# Mutating a helical minibinder against an adenylyltransferase/cytidyltransferase family protein

The starting design is a 66-residue helical minibinder that rests its first two helices against an adenylyltransferase/cytidyltransferase family protein.

Target sequence: MRKVMVFGTFDVLHPGHLFLFEQAKQHGHFLIVIVAHDKTAHKVKGHKTTFNEQKRLNAVLSVPVVDFATLGHLDDVYKVLEEYCPDVVCLGYDQQAFTDRLVTELKKRRLQSRIIRLPAYKPEKFKSSLLKKEGVVKSVVTIFS

Starting design: NEELKEFEKFMLKMMKYLKNKKQEKSLMRYLKREIKETKDKEEKKLLKKLKKKFEKWVEEQKKKNQ

The binder's helix 1 lays Phe7, Phe10, Met11, Met14 and Tyr17 across a largely hydrophobic target surface formed by Met1, Phe30, Ile32, Phe68 and Tyr84. Leu18, in the following loop, also touches the target's Phe68. Helix 2 makes more polar contacts: Gln23, Ser26 and Arg29 hydrogen-bond to the target's backbone, while Tyr30 lies against the target's Asp67 and Arg33 forms a salt bridge with it.

All structures and outcomes here are computed, and none has been checked by experiment. Each design is made from, and compared with, the best one so far, called the template. Mutations always refer to the binder.

## Design 1: F10H

F10H is a far poorer predicted binder than the starting design. In the template, Phe10 on helix 1 sits among the target's Lys3, Phe30, Ile32 and Tyr84. With histidine there, the calculation finds no reliable placement for the binder. The smaller, more polar ring probably covers this greasy patch less well and is costlier to remove from water.

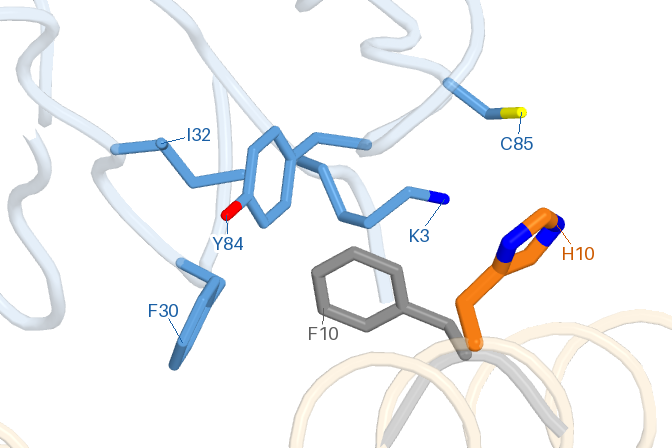
F10H near the target's Lys3, Phe30, Ile32 and Tyr84, with the old side chain in gray, the new one in orange and target residues in blue. Throughout, dashed lines are the polar contacts of just the one model drawn; the description keeps to bonds found in a majority of the models.

## Design 2: Y30M+R33A

The calculation strongly disfavors Y30M+R33A. On the template's helix 2, Tyr30 rests against the target's Phe30 and Asp67, and Arg33 pairs with that same aspartate. The variant has no dependable pose. Alanine removes a possible repulsion from the target's Lys25, but losing the aromatic ring and the salt bridge together plausibly outweighs that relief.

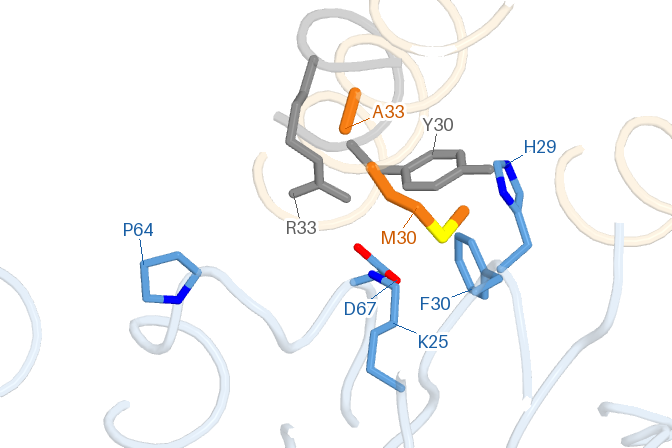
Y30M+R33A laid onto the template's pose, with the target's Lys25, Phe30 and Asp67.

## Design 3: M14I

M14I is a better predicted binder and becomes the template. Met14, on helix 1, touches the target's Phe30, Phe68 and Tyr84, whereas Ile14 keeps only Phe68 and Tyr84. Elsewhere, binder Lys13 loses its hydrogen bond to the target's Glu82 backbone, Tyr17 leaves Glu83, and Gln23 loses its bond to Thr70.

These losses do not explain the gain. One possibility is that isoleucine, equally hydrophobic but less flexible, gives up less freedom when it settles against the aromatic rings.

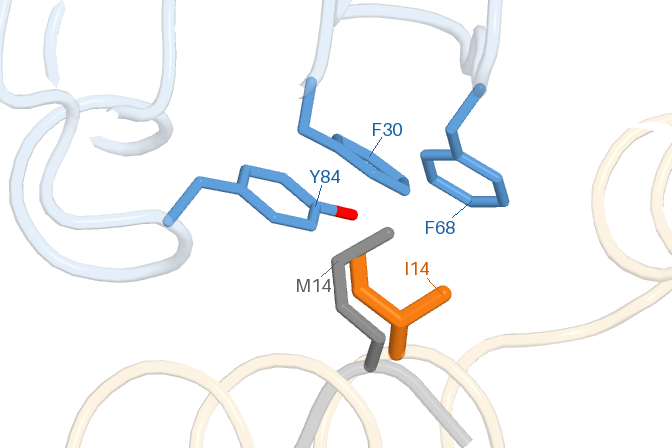
M14I beside the target's Phe30, Phe68 and Tyr84.

## Design 4: K22F+R29K+Y30S

K22F+R29K+Y30S is a much poorer predicted binder, and its position on the target is uncertain. All three sites lie on helix 2. In the template, Lys22 leans on the target's Asn58 and Leu61, Arg29 hydrogen-bonds to the backbone of Leu61, Val63 and Val66, and Tyr30 covers His29, Phe30 and Asp67.

Lysine keeps arginine's charge but lacks the broad guanidinium group that can reach several carbonyls at once, and serine leaves most of the tyrosine's space empty. Either could matter, as could the bulky Phe22.

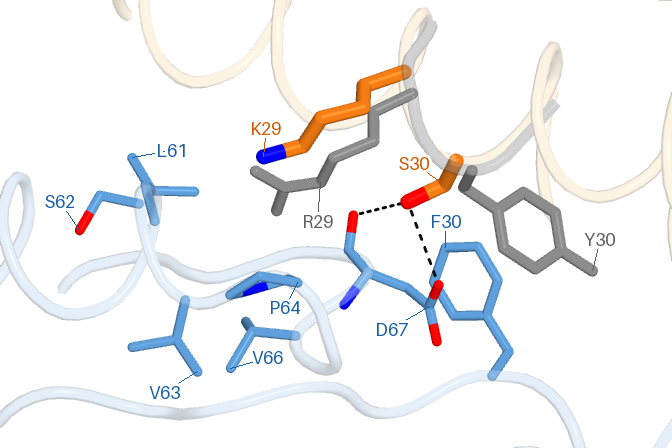
Y30S and R29K, with the target's Phe30, Leu61, Val63, Val66 and Asp67.

## Design 5: F7M+S26A

The calculation favors F7M+S26A, which joins M14I in the template. On helix 1, Phe7 touches the target's Met1 and Phe30, while Met7 touches only Met1. Binder Phe10 gains contact with Met1 as Leu4 and Glu43 lose it. On helix 2, Ser26 hydrogen-bonds to the backbone of the target's Val66 and Asp67, while Ala26 merely grazes that stretch.

The serine's bonds are evidently dispensable in this combination. Alanine may help by stabilizing the helix, but neither mutation is tested alone, so the credit belongs to the pair.

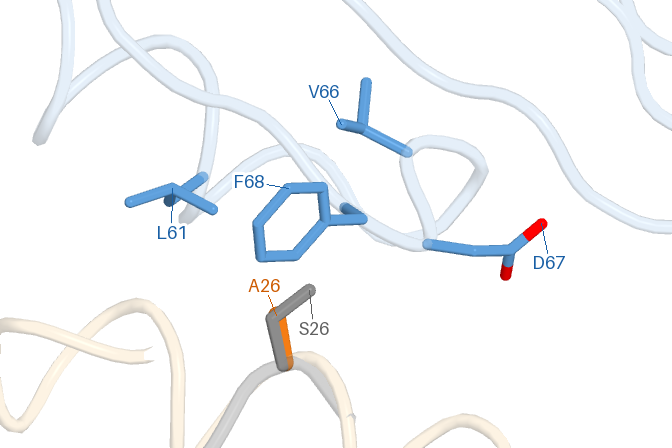
S26A facing the target's Leu61, Val66, Asp67 and Phe68.

## Design 6: K22Q+Q23L

K22Q+Q23L is heavily disfavored by the calculation, and the binder shifts on the target. In the template, Lys22 contacts the target's Asn58 and Leu61, while Gln23 lies against Leu61 and Phe68 and hydrogen-bonds to the Ala69 backbone.

In the new pose, Gln22 only brushes the target's Phe68, and Leu23 sits among Phe30, Phe68 and Tyr84. Binder Lys13 and Leu18 gain contacts around Glu83, but Phe10 loses Phe30 and Ile32, and Met11 loses Phe30. Leucine's side chain cannot hydrogen-bond, so the shift may reflect the loss of a polar anchor that holds the helices in register.

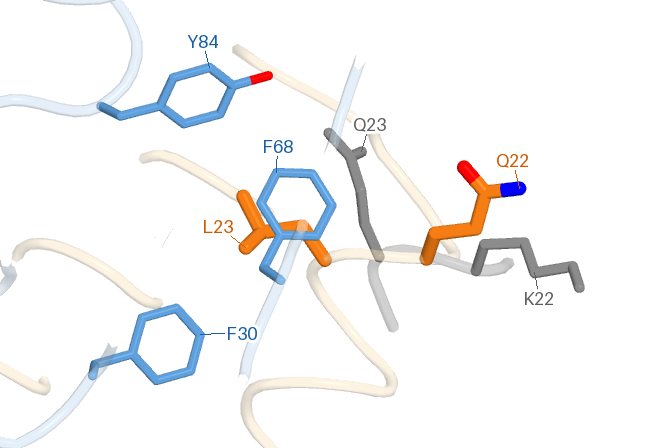
Q23L and K22Q, with the old binder laid onto the new pose beside the target's Phe30, Phe68 and Tyr84.

## Design 7: I14K+Y17L

With I14K+Y17L, the design is a far poorer predicted binder and has no trustworthy pose. The template's Ile14 contacts the target's Phe68 and Tyr84, and Tyr17, a helical turn later, also rests on Tyr84. Lysine would bring a charge into this hydrophobic cluster, while leucine removes a ring from its edge. Burying the charge seems the likelier problem, though the effects are not separated.

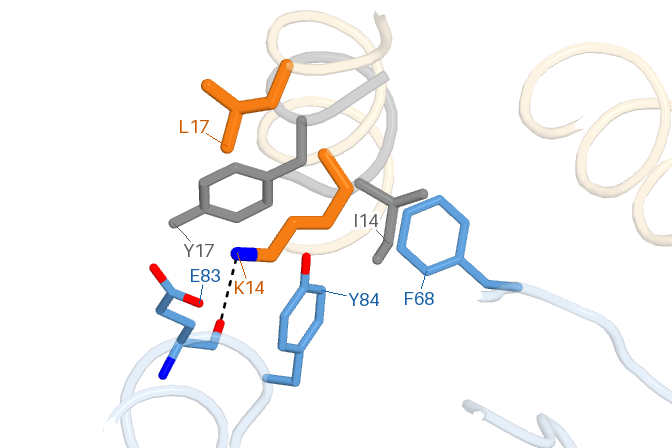
I14K+Y17L near the target's Phe68, Glu83 and Tyr84.

## Design 8: M11A+L27Y+R33V

The calculation disfavors M11A+L27Y+R33V by a wide margin and cannot place it with confidence. In the template, Met11 and Leu27 close on the target's Phe30 from different helices, and Arg33 pairs with the target's Asp67. Alanine could leave a gap, tyrosine could crowd the space, and valine cannot form the salt bridge. Any of these might account for the drop.

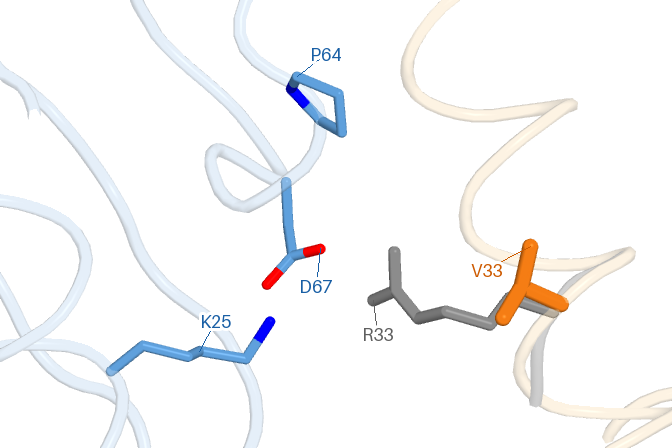
R33V laid onto the template's pose, with the target's Lys25, Pro64 and Asp67.

## Design 9: Y30F

Y30F is a poorer predicted binder. The new ring keeps the tyrosine's contacts with the target's Phe30 and Asp67 and adds Met1. On helix 1, Phe10 trades the target's Ile32 for Tyr84, and Tyr17 gains Glu83.

The only chemical difference is a hydroxyl, which makes no evident hydrogen bond to the target, so the contacts give no clear explanation. A polar tip may suit the neighborhood of the target's Asp67, or the small rearrangement of helix 1 may be costly.

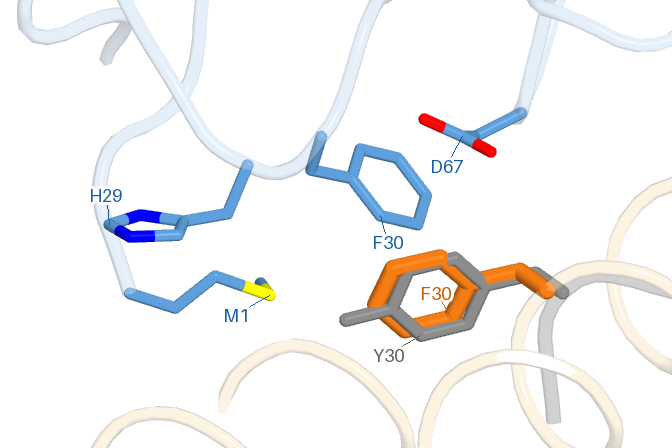
Y30F among the target's Met1, His29, Phe30 and Asp67.

## Design 10: F10Q+Y17W

F10Q+Y17W is about as good a predicted binder as the template, which stays in place. Phe10 contacts the target's Met1, Lys3, Phe30 and Ile32, but Gln10 keeps only Met1. Meanwhile Trp17 extends beyond the tyrosine's contact with Tyr84 to reach the target's Lys3, Ile32 and Phe68.

Binder Ile14 gains the target's Phe30 and Arg29 gains a bond to the Pro64 backbone, while Met7, Met11 and Lys13 each lose a contact. Tryptophan appears to take over ground that Phe10 vacates, which could explain why a polar residue at position 10 is tolerated here but not in design 1.

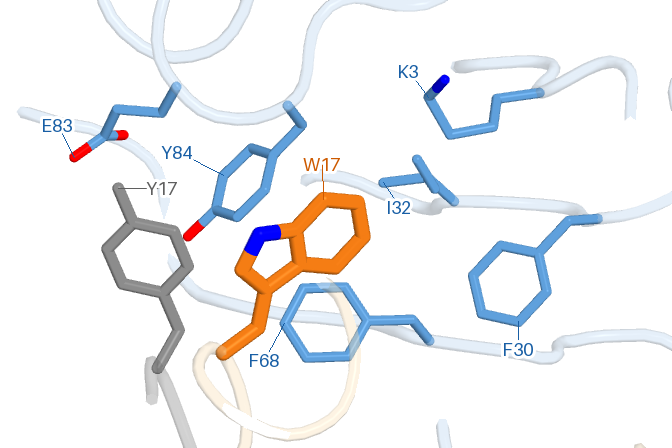
Y17W with the target's Lys3, Phe30, Ile32, Phe68 and Tyr84.

## Design 11: N20Y+K22N

N20Y+K22N is disfavored by the calculation. Asn20, in the binder's loop, hardly reaches the target, whereas Tyr20 lies against its Leu57 and Leu71. Asn22 replaces the lysine's packing against the target's Asn58 and Leu61 with a hydrogen bond to Asn58. Binder Ile14, Tyr17 and Gln23 also gain contacts, while Phe10 loses the target's Ile32.

The added contacts do not bring a better prediction. Uncovering the target's Leu61 or Ile32 may cost more than they return, and asparagine is also a weaker helix former than lysine.

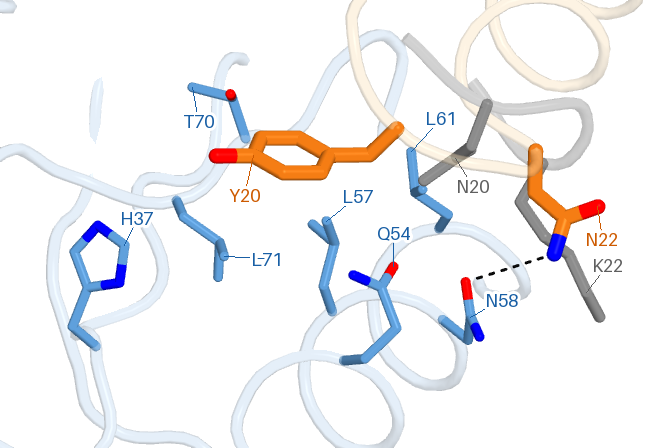
N20Y+K22N beside the target's Leu57, Asn58, Leu61 and Leu71.

## Design 12: F10H+I14V

F10H+I14V is a much poorer predicted binder, without a credible pose. Both mutations shrink helix 1 side chains: Phe10 covers the target's Met1, Lys3, Phe30 and Ile32, and Ile14 meets Phe68 and Tyr84. Since F10H alone produces a similar drop in design 1, this result says little about valine at position 14.

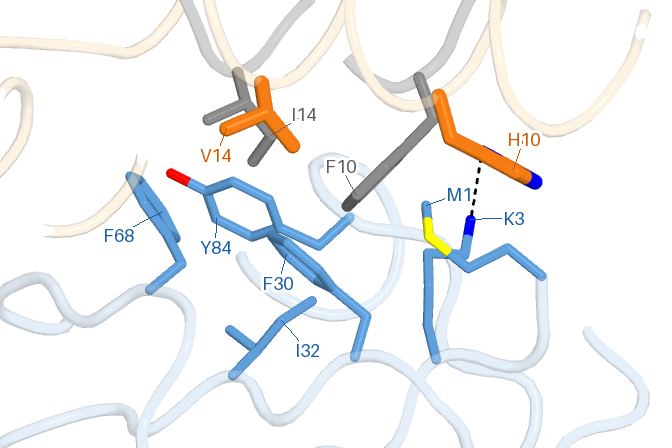
F10H+I14V against the target's Met1, Lys3, Phe30, Ile32, Phe68 and Tyr84.

## Design 13: Y17H

The calculation neither favors nor disfavors Y17H, and the template keeps its tyrosine. His17 rests on the target's Tyr84 just as Tyr17 does, and binder Arg29 picks up a hydrogen bond to the target's Pro64 backbone. Position 17 seems to lie far enough toward the rim of the hydrophobic patch for a small polar ring to suffice.

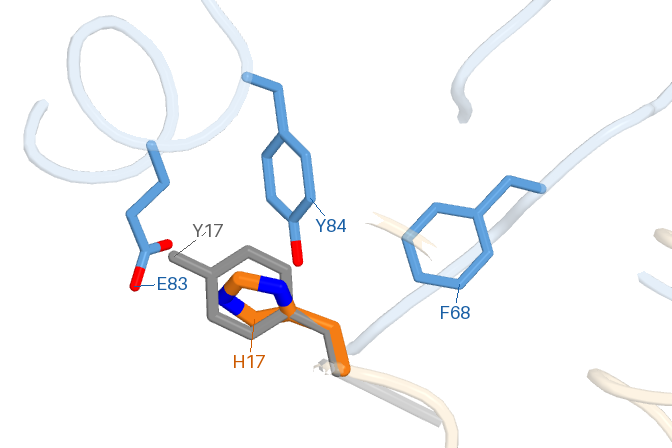
Y17H next to the target's Phe68, Glu83 and Tyr84.

## Design 14: Q23L+Y30G

Q23L+Y30G is strongly disfavored, and the calculation does not settle on a pose. Leucine gives up the hydrogen bond from Gln23 to the target's Ala69 backbone. Glycine removes the ring that covers the target's Phe30 and Asp67, and it probably loosens helix 2. The result agrees with earlier losses involving these positions without showing which mutation matters more.

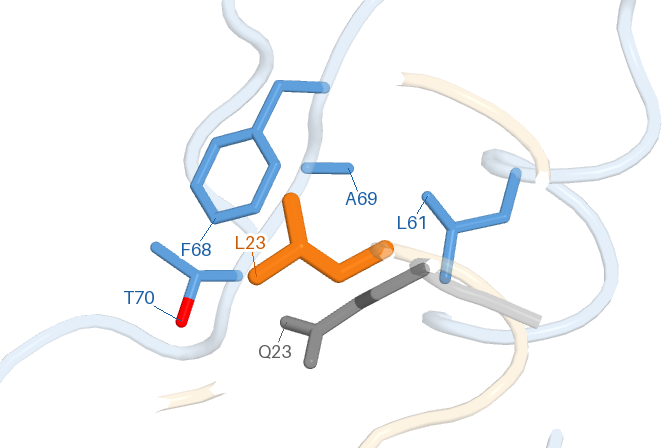
Q23L laid onto the template's pose, with the target's Leu61, Phe68, Ala69 and Thr70.

## Design 15: M15I+L18V+K22A

M15I+L18V+K22A is a better predicted binder, and all three mutations enter the template. Position 15 on helix 1 has no consistent target contact before or after. In the loop, Val18 largely gives up the leucine's contact with the target's Phe68, which binder Tyr17 now reaches. Ala22 keeps the lysine's contacts with the target's Asn58 and Leu61.

A methyl group thus appears sufficient at position 22, and the smaller valine may make room for Tyr17. No single mutation can be credited with the gain.

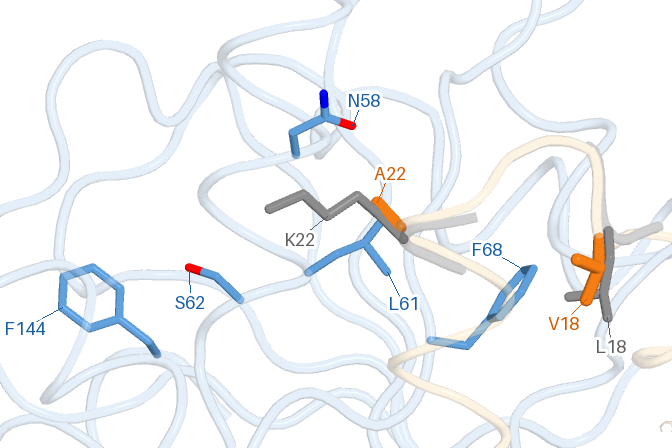
K22A and L18V near the target's Asn58, Leu61 and Phe68.

## Design 16: Y17H

On the updated template, Y17H is a comparable predicted binder and is not carried forward. His17 keeps the tyrosine's contacts with the target's Phe68 and Tyr84, adds Glu83 and hydrogen-bonds to Tyr84. Binder Phe10 also reaches Tyr84. The new bond brings no clear benefit, perhaps because it only replaces bonds to water.

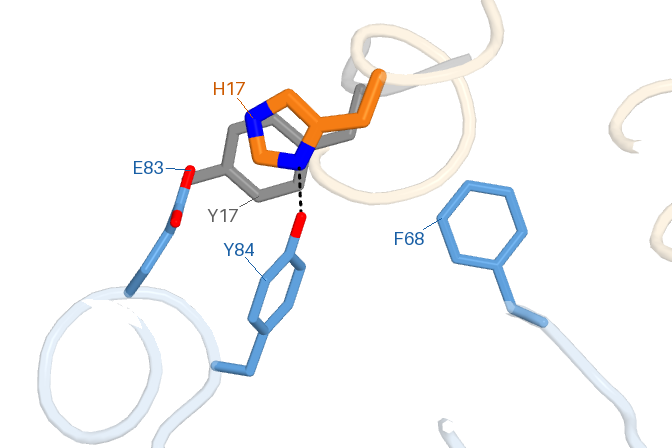
Y17H with the target's Phe68, Glu83 and Tyr84.

## The best design

The best design is design 15, which carries F7M+M14I+M15I+L18V+K22A+S26A. It is a far better predicted binder than the starting design, and its interface is modelled with confidence.

Final sequence: NEELKEMEKFMLKIIKYVKNKAQEKALMRYLKREIKETKDKEEKKLLKKLKKKFEKWVEEQKKKNQ

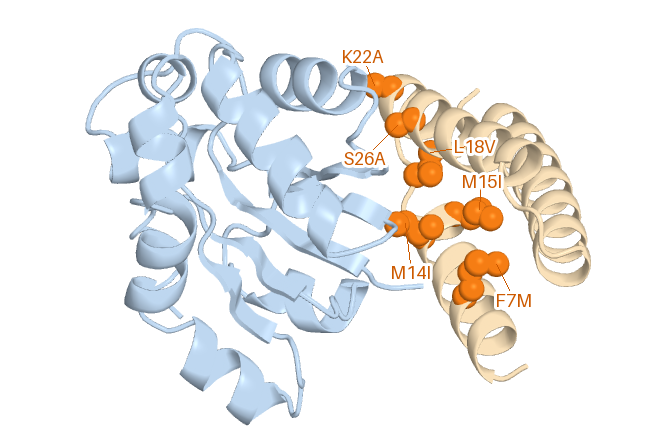
The final complex, with the target in pale blue, the binder in pale orange and the side chains that differ from the start as orange spheres.

## What this target wants from a binder

The predictions favor hydrophobic cover over the target's Met1, Phe30, Ile32, Phe68 and Tyr84. Binder Phe10 and Ile14 are central to it, supported by Met7, Met11 and Leu27. Isoleucine is preferred to methionine at position 14. Position 17 accepts tyrosine or histidine, and tryptophan there appears to compensate for glutamine at position 10.

On helix 2, the favored designs keep Gln23 to bond with the target's Ala69 backbone, Arg29 for the backbone of Leu61, Val63 and Val66, and Tyr30 and Arg33 beside Asp67. Only Tyr30 is tested alone, and it is preferred even to phenylalanine. Alanine at positions 22 and 26 and valine at position 18 all appear in favored combinations.

The calculation argues against histidine at position 10, and against combinations that put a charge at position 14, remove the ring at position 30 or replace the polar anchors of helix 2. Extra contacts at the rim bring no predicted gain here, whereas the favored designs use compact, nonpolar side chains and leave those anchors in place.